Side-chain swaps in a nanobody against an anti-sigma factor antagonist

The target was an anti-sigma factor antagonist from Fusobacteriia: MKVSYSEDKKKKVTIVKIDGEVDVYTSISLKKELNKLLEDNKNRLLINLEKVSYMDSSGLGVLVAMLKKSRKEKGNLKITNLTESIRKIFELTRLNKFFEIFNTEAEGLKSFD

The starting binder was a nanobody (VHH): EVQLQASGGGLVQAGGSLRLSCAASGRTDDINYAAWFRQAPGKEREFVTAIDFVVDSTSYTDSVKGRFTISRDNAKNTVYLEMNSLKPEDTAVYYCATTDEWSADRYSLESFYDYWGQGTQVTVSS

Backbone model:
């Protein structure tokens, strides 16, 4: 699993692109990386899952934790580019109603004021 | 730290009802699940029910479905277990538990929960 970052300076949004499978082992690493962003005061996060074909309960739990932490710091965490398999997982767990989810990074960025 | 206080147990005849309460104090903002477990004399502690605070769903072990209802009152930081149509087999010490973790499938495991109440005795006589 690889994680890459870019920034939209006007919106002050950090775009996080995850590449690979998110499971019990890789989610530990993902949690550490996202926590570091929050520690650096980057609390406006757009998570692009375009290259994620598998995510289990551990990965979902990290995203839940990071959204809640971002909101406590007056930020937000939003999701873009779900693959069909990941979209089904979000629907089955009802997390599609908990997260703000967009088809593209552009749409996700527009949602941040 | 979260501290949990379970109460509301007692002696009741079969067919009767009880309402258990689990009051939480401390750092309660991060709680994602609350659950009830029970331990009958001579048995392992077993899962009864859980409520998921993230997606507002509830889960029940088969033997209590239709008879027990878990609910919460966020203003009071309290979780309830309404127990109806009680049977002698429901006799146990009931424990509430919470965690700040989220999982779609591990909520029924004791190891998933970080904080535990002291327990409250429920005795159902025939």
């Amino acid at each position: 699993m690889k994680v890459s970052y870019s920034e939209d300076k006007k919106k002050k949004v950090t775009i996080v692109k995850i590449d690979g499978e998110v499971d019990v082992y890789t989610s530990i690493s993902l949690k550490k990386e996202l926590n570091k962003l929050l520690e650096d005061n980057k609390n406006r996060l757009l998570i692009n899952l375009e290259k994620v074909s598998y995510m289990d309960s551990s990965g979902l739990g990290v995203l839940v934790a990071m959204l809640k932490k971002s909101r406590k710091e007056k930020g937000n965490l939003k999701i873009t580019n779900l693959t069909e398999s990941i979209r089904k997982i979000f629907e089955l767990t009802r997390l599609n109603k908990f997260f703000e989810i967009f088809n593209t990074e552009a749409e996700g960025l527009k949602s941040f004021d | 730290e979260v501290q949990l206080q379970a109460s509301g147990g007692g002696l009741v005849q079969a067919g009767g009802s009880l309402r258990l309460s689990c009051a939480a104090s401390g750092r309660t903002d991060d709680i994602n699940y609350a659950a009830w477990f029970r331990q009958a004399p001579g048995k392992e502690r077993e899962f009864v029910t859980a409520i998921d605070f993230v997606v507002d769903s509830t889960s029940y072990t088969d033997s209590v479905k239709g008879r027990f209802t878990i609910s919460r009152d966020n203003a009071k930081n309290t979780v309830y277990l309404e127990m109806n149509s009680l049977k002698p087999e429901d006799t146990a010490v009931y424990y509430c538990a919470t965690t700040d973790e989220w999982s779609a499938d591990r909520y029924s495991l004791e190891s998933f929960y970080d904080y535990w109440g002291q327990g409250t005795q429920v005795t159902v006589s025939s």

The site was mostly helical. Target residues Leu60, Gly61, Val64, Thr93, Leu95 and Phe98 formed a largely nonpolar surface, accompanied by Ser57, Lys68, Lys72 and the loop residue Arg94. The binder's CDR1 loop faced the lysines, while CDR2 and CDR3 covered the nonpolar surface. Numbering runs sequentially along each chain, not by an antibody scheme. All structures were computer models, and their effects on binding were calculated, not measured. Each step was compared with the reference, the best design up to that point.

Step 1 made the swaps D29E and N32H in CDR1. Binder Asp29 had grazed target Lys68 and Lys72, and Asn32 had hydrogen-bonded to that same Lys68. The result was a predicted loss. The variant could not be placed reliably, so its contacts offered no explanation.

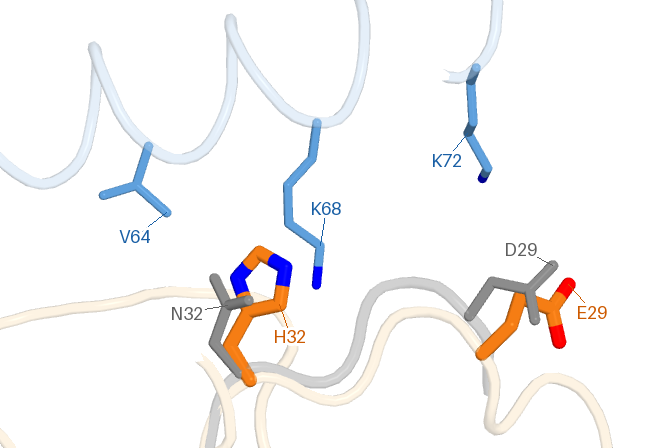
N32H and D29E are shown with old side chains in gray, new ones in orange, and target Val64, Lys68 and Lys72 in blue. Only one of the repeated predictions is pictured each time, with dashes for its possible hydrogen bonds; the text follows the consensus of the predictions, so the two can differ.

Step 2 combined V54I in CDR2 with D114A in CDR3. Val54 had rested against target Val64 and Phe98, while Asp114 had no lasting contact. The pair was expected to enhance affinity and entered the reference. Ile54 kept both partners and also reached target Lys68, whereas Ala114 stayed clear. The extra carbon plausibly filled the nonpolar surface better, although neither swap was tested alone.

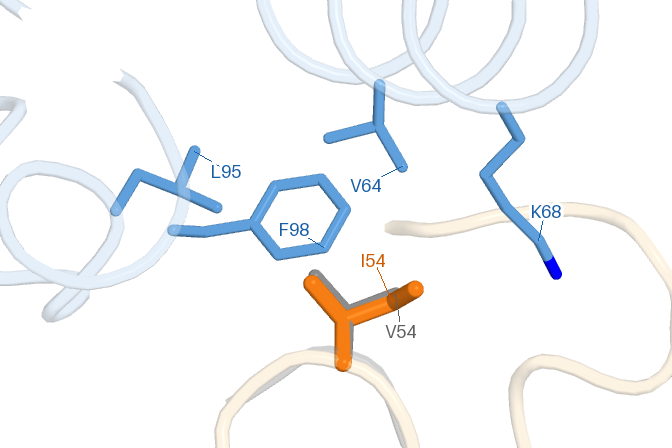
V54I is shown with target Val64, Lys68, Leu95 and Phe98.

Step 3 introduced D29S and R106G. In the new reference, Asp29 formed a salt bridge with target Lys72, and CDR3's Arg106 had no regular partner. These swaps were predicted to impair binding. Ser29 made a backbone hydrogen bond with target Lys68, which may not have repaid the lost charge pair. Glycine could also have loosened CDR3.

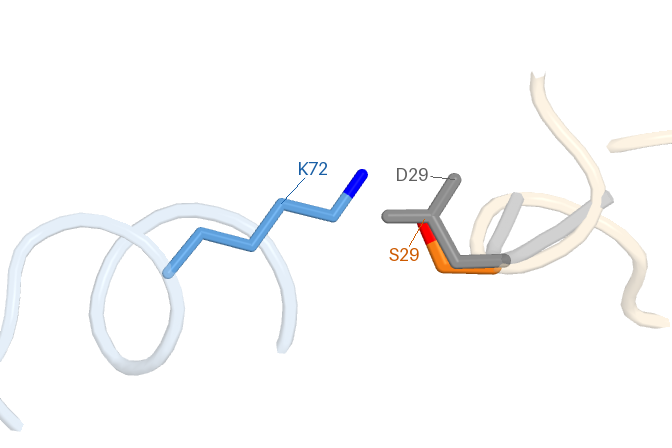
D29S is shown beside target Lys72.

Step 4 tested V55S alone, at a CDR2 valine that lay against target Arg94 and Leu95. A predicted loss followed. Ser55 still met the arginine but no longer the leucine, suggesting that a small polar side chain covered this nonpolar spot poorly.

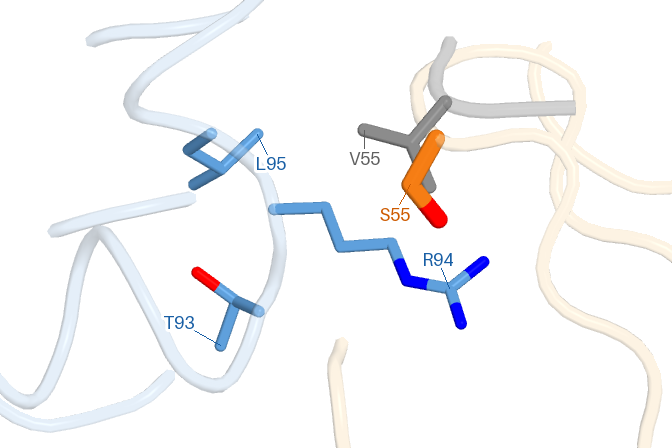
V55S is shown with target Thr93, Arg94 and Leu95.

Step 5 paired N32S with S57T. Asn32 had hydrogen-bonded to target Lys68, and the binder's own Ser57, in CDR2, had only brushed target Arg94. This brought a predicted gain, and both swaps were carried forward. Ser32 preserved the hydrogen bond, Thr57 settled against the arginine, and binder Asp30 and Asp100 gained backbone hydrogen bonds with the lysine. The shorter serine may have let the loops close around the lysine while threonine's methyl group added packing, but their contributions could not be separated.

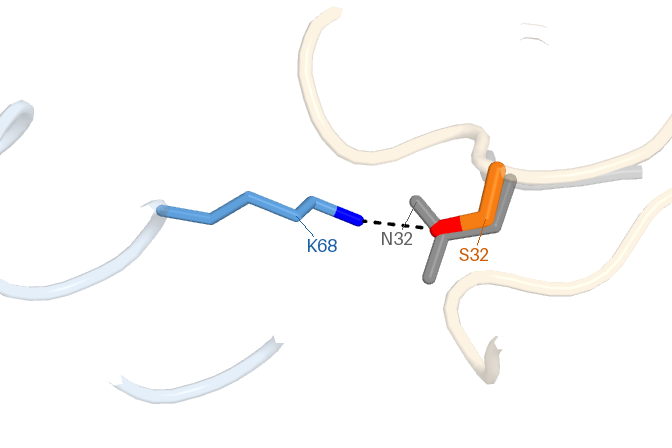
N32S is shown beside target Lys68.

Step 6 made D29N and S103P. Asp29 now only skimmed target Lys72, while Ser103 in CDR3 hydrogen-bonded to target Ser57. The predicted loss was large, and no dependable binding arrangement emerged. Proline lacks serine's hydroxyl and backbone NH and might have distorted the loop, though removing the charge at position 29 could also have mattered.

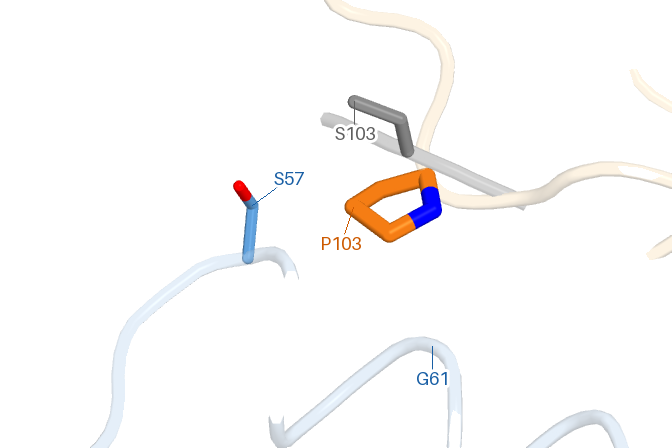
S103P is shown with target Ser57 and Gly61.

Step 7 combined D30W and W102D. Asp30 in CDR1 had made a salt bridge with target Lys72 and a backbone hydrogen bond with Lys68. Trp102 in CDR3 had lain across target Leu60, Val64, Thr93 and Leu95. The swaps were expected to reduce affinity sharply. The variant's placement was uncertain, but removing a charge pair and putting a carboxylate on a nonpolar patch were both probably costly.

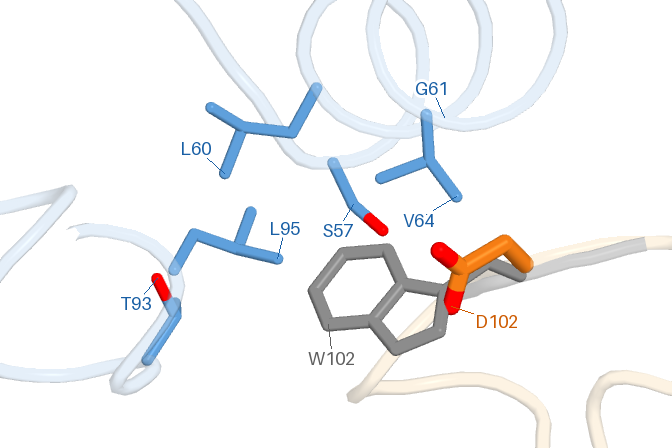
W102D, laid onto the earlier design's pose, is shown with target residues including Leu60, Val64, Thr93 and Leu95.

Step 8 tried I31T with W102N. Ile31 in CDR1 had made marginal contact with target Lys68, and Trp102 had covered the patch just described. The pair was predicted to impair binding severely, and the models gave no trustworthy complex. Asparagine, although neutral, was probably too small and polar to replace the indole ring; the share due to Thr31 was unknown.

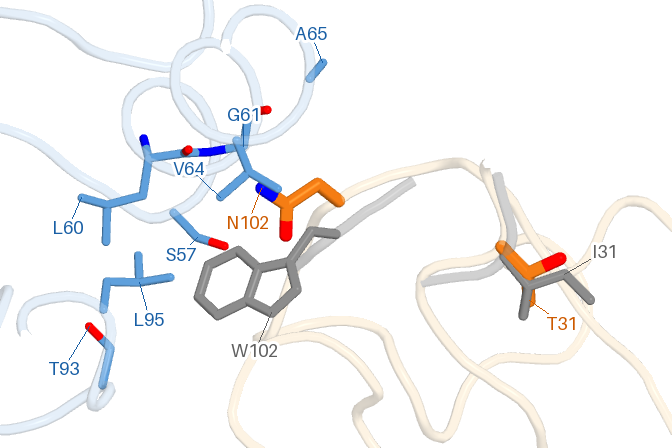
W102N and I31T, laid onto the earlier design's pose, are shown with target residues including Leu60, Val64, Ala65 and Leu95.

Step 9 made the single CDR3 swap A104P, where alanine had formed a backbone hydrogen bond with target Ser57. It was predicted to improve binding and joined the reference. Pro104 nestled against target Ser57 and Thr93, while binder Ser103 lost its hydrogen bond to that serine. The ring's packing, and perhaps a stiffer loop, apparently outweighed the lost polar contacts.

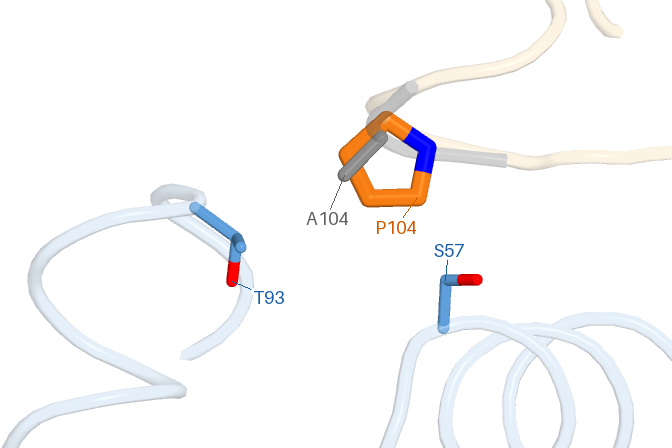
A104P is shown with target Ser57 and Thr93.

Step 10 tested Y33L, at a CDR1 tyrosine without persistent target contact. Predicted binding was essentially unchanged, so the reference stood. Leucine also stayed off the target, and the aromatic ring seemed dispensable for the interface.

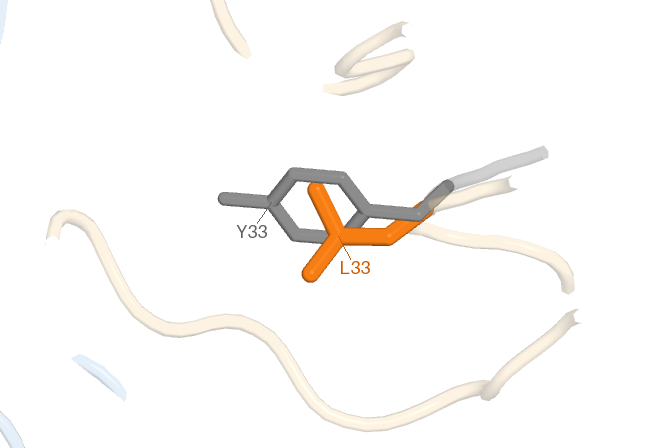
Y33L is shown, with no target residue close enough to draw.

Step 11 paired R27L in CDR1 with S111N in CDR3. Arg27 had begun near the like charge of target Lys72, but by now neither binder residue engaged the target consistently. Expected affinity stayed about level, and the swaps were dropped. Neither replacement found a partner, which probably explained the indifference.

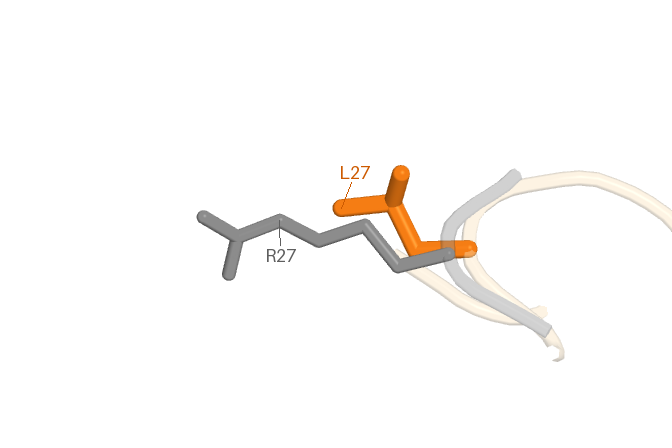
R27L is shown, with no target residue within drawing range.

Step 12 introduced D56N in CDR2 and L109S in CDR3, both at residues lacking regular target contacts. There was no clear predicted gain or loss, and neither was kept. Asn56 and Ser109 remained unengaged, so charge and polarity here appeared to matter little.

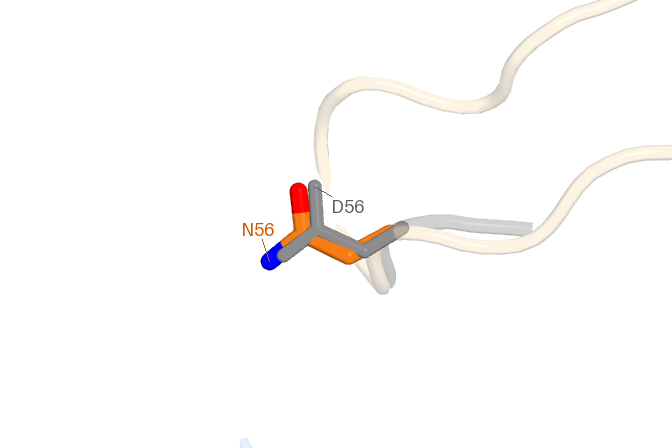
D56N is shown without target residues, none being near enough.

Step 13 tested V55I, enlarging the valine that touched target Arg94 and Leu95. The swap was expected to reduce affinity. Ile55 retained only the arginine contact, and binder Trp102 lost touch with target Leu60. Since serine had also fared worse, this position seemed to require a particular size as well as nonpolar character, with extra bulk perhaps shifting the neighboring loop.

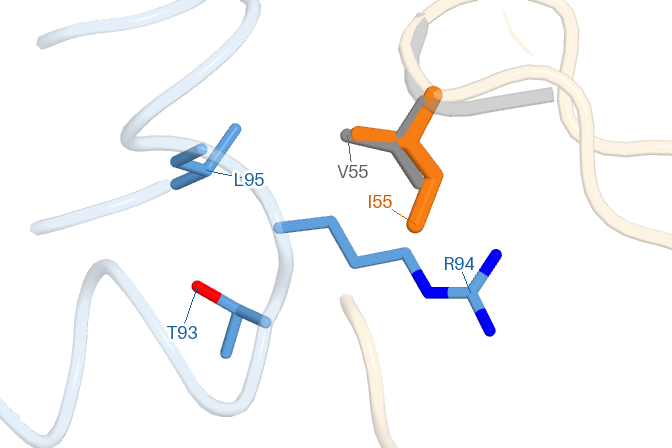
V55I is shown with target Thr93, Arg94 and Leu95.

Step 14 made S111N by itself, at a serine with no stable target partner. Predicted binding hardly moved, and the reference was retained. Asn111 likewise formed no lasting contact, in agreement with step 11.

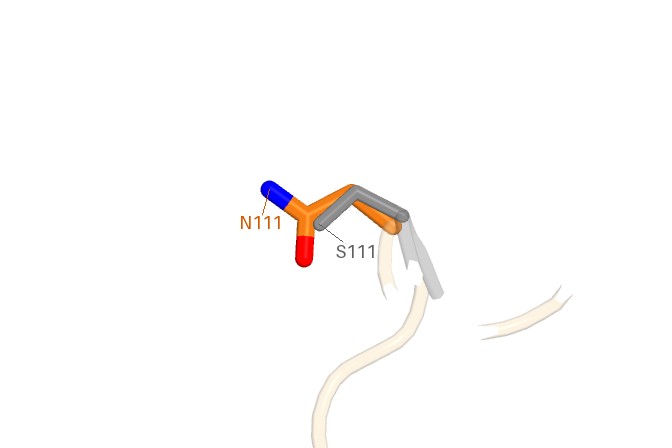
S111N is shown, with the target too distant to draw.

Step 15 combined W102F and P104S. Trp102 had spanned target Leu60, Val64, Thr93 and Leu95, and Pro104 had pressed against target Ser57 and Thr93. A large predicted loss resulted. Phe102 reached only target Val64 and Leu95, and Ser104 scarcely met the proline's former partners. Binder Val55, Thr57 and Asp100 also lost their respective contacts with target Leu95, Arg94 and Lys68. Together, the smaller ring and more flexible backbone may have unsettled the whole interface.

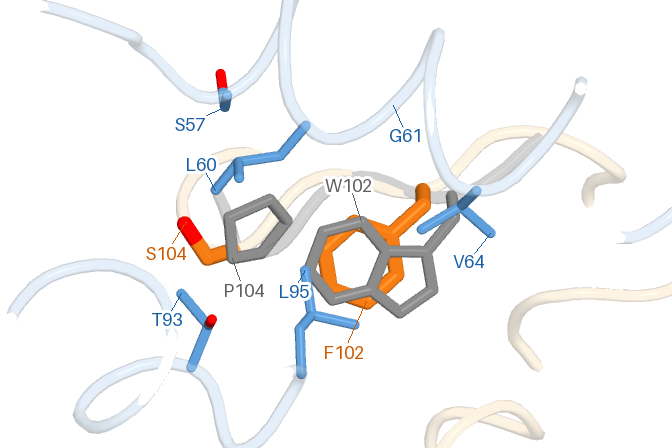
W102F and P104S are shown with target residues including Ser57, Leu60, Val64, Thr93 and Leu95.

Step 16 isolated D56N, at an aspartate that had no sustained contact. Affinity was expected to remain about the same, and the swap was not adopted. Asn56 made no lasting contact either, suggesting that this charge contributed little despite lying between two interface residues.

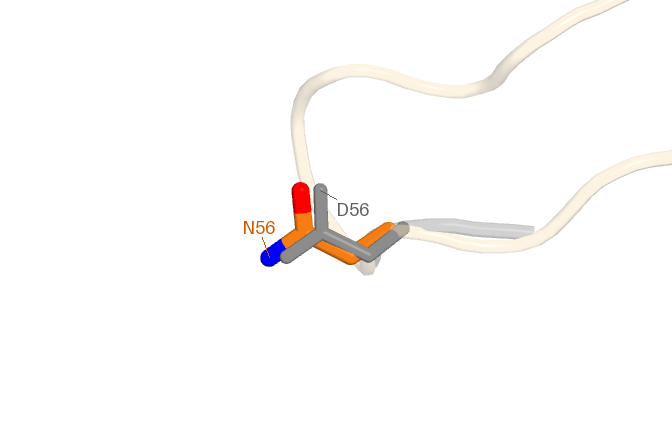
D56N is shown, with no target residue near enough to include.

Step 17 made S32L, replacing the CDR1 serine that hydrogen-bonded to target Lys68. This was predicted to impair binding greatly. Leu32 leaned against the lysine, but its side chain could not hydrogen-bond. Binder Asp30 lost its backbone bond to that lysine, and Val55 and Thr57 parted from target Leu95 and Arg94, respectively. A bulky nonpolar group probably disrupted the polar cluster and displaced CDR2.

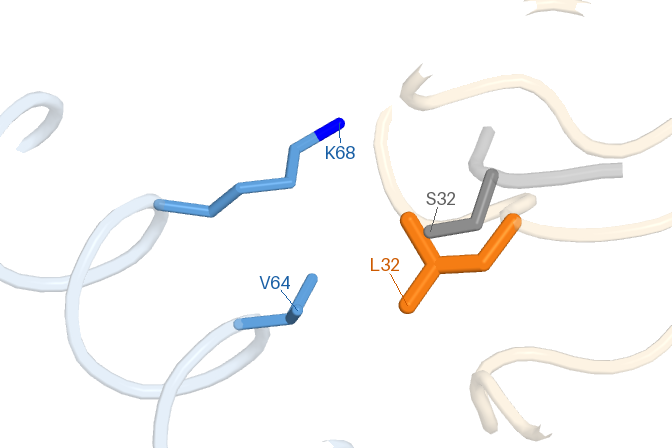
S32L is shown with target Val64 and Lys68.

Step 18 applied I54V and P104A, restoring two starting residues. Ile54 had contacted target Val64 and Phe98, and Pro104 had met target Ser57 and Thr93. The outcome was a predicted loss. Val54 kept the same partners, and binder Ala104 and Ser103 regained their hydrogen bonds with target Ser57, but binder Asp100 lost its backbone bond with target Lys68. Consistent with steps 2 and 9, close packing seemed worth more than the recovered bonds.

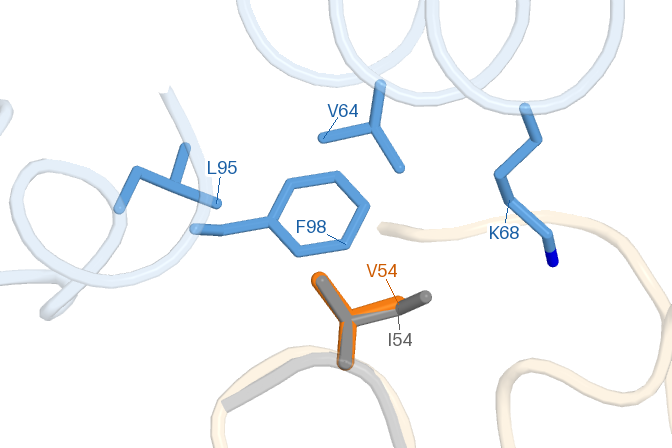
I54V is shown with target Val64, Lys68, Leu95 and Phe98.

The best design was the reference established in step 9, carrying N32S, V54I, S57T, A104P and D114A. It showed a large predicted gain over the start, and its interface was modelled with confidence.

Its sequence was: EVQLQASGGGLVQAGGSLRLSCAASGRTDDISYAAWFRQAPGKEREFVTAIDFIVDTTSYTDSVKGRFTISRDNAKNTVYLEMNSLKPEDTAVYYCATTDEWSPDRYSLESFYAYWGQGTQVTVSS

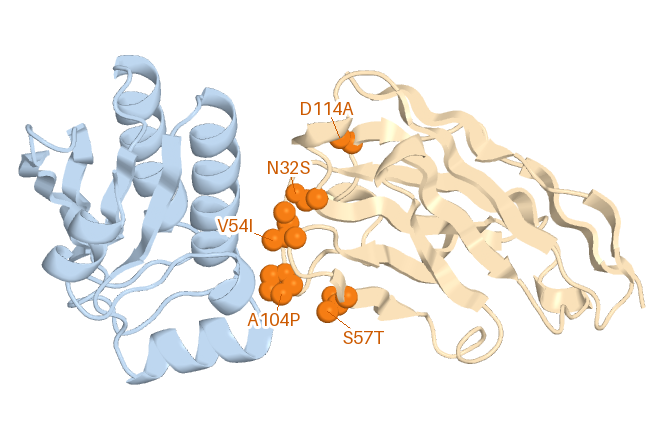
The whole final complex is shown with the target in pale blue, the binder in pale orange, and side chains that differ from the start as orange spheres.

Against this target, the predictions favored a closely fitted nonpolar core. Binder Trp102 covered target Leu60, Val64, Thr93 and Leu95, and every variant that replaced it fared far worse, although each carried a second swap. In CDR2, the favored design placed isoleucine at 54 against target Val64 and Phe98, valine at 55 against target Arg94 and Leu95, and threonine at 57 against the same arginine. Proline was preferred to alanine at 104, beside target Thr93 and Ser57, with binder Asp105 hydrogen-bonding to that serine.

Around the target's lysines, the predictions favored polar partners: a small hydrogen-bonding serine at 32 for Lys68, supported by backbone bonds from binder Asp30 and Asp100, and the negative charge of Asp30 for Lys72. Swaps at binder positions 27, 33, 56, 109 and 111 made little predicted difference. The changes to avoid, by these predictions, were a bulky nonpolar residue at 32 and either serine or isoleucine at 55, along with, on the weaker evidence of paired swaps, a smaller side chain at 102, proline at 103 and loss of the aspartates at 29 and 30.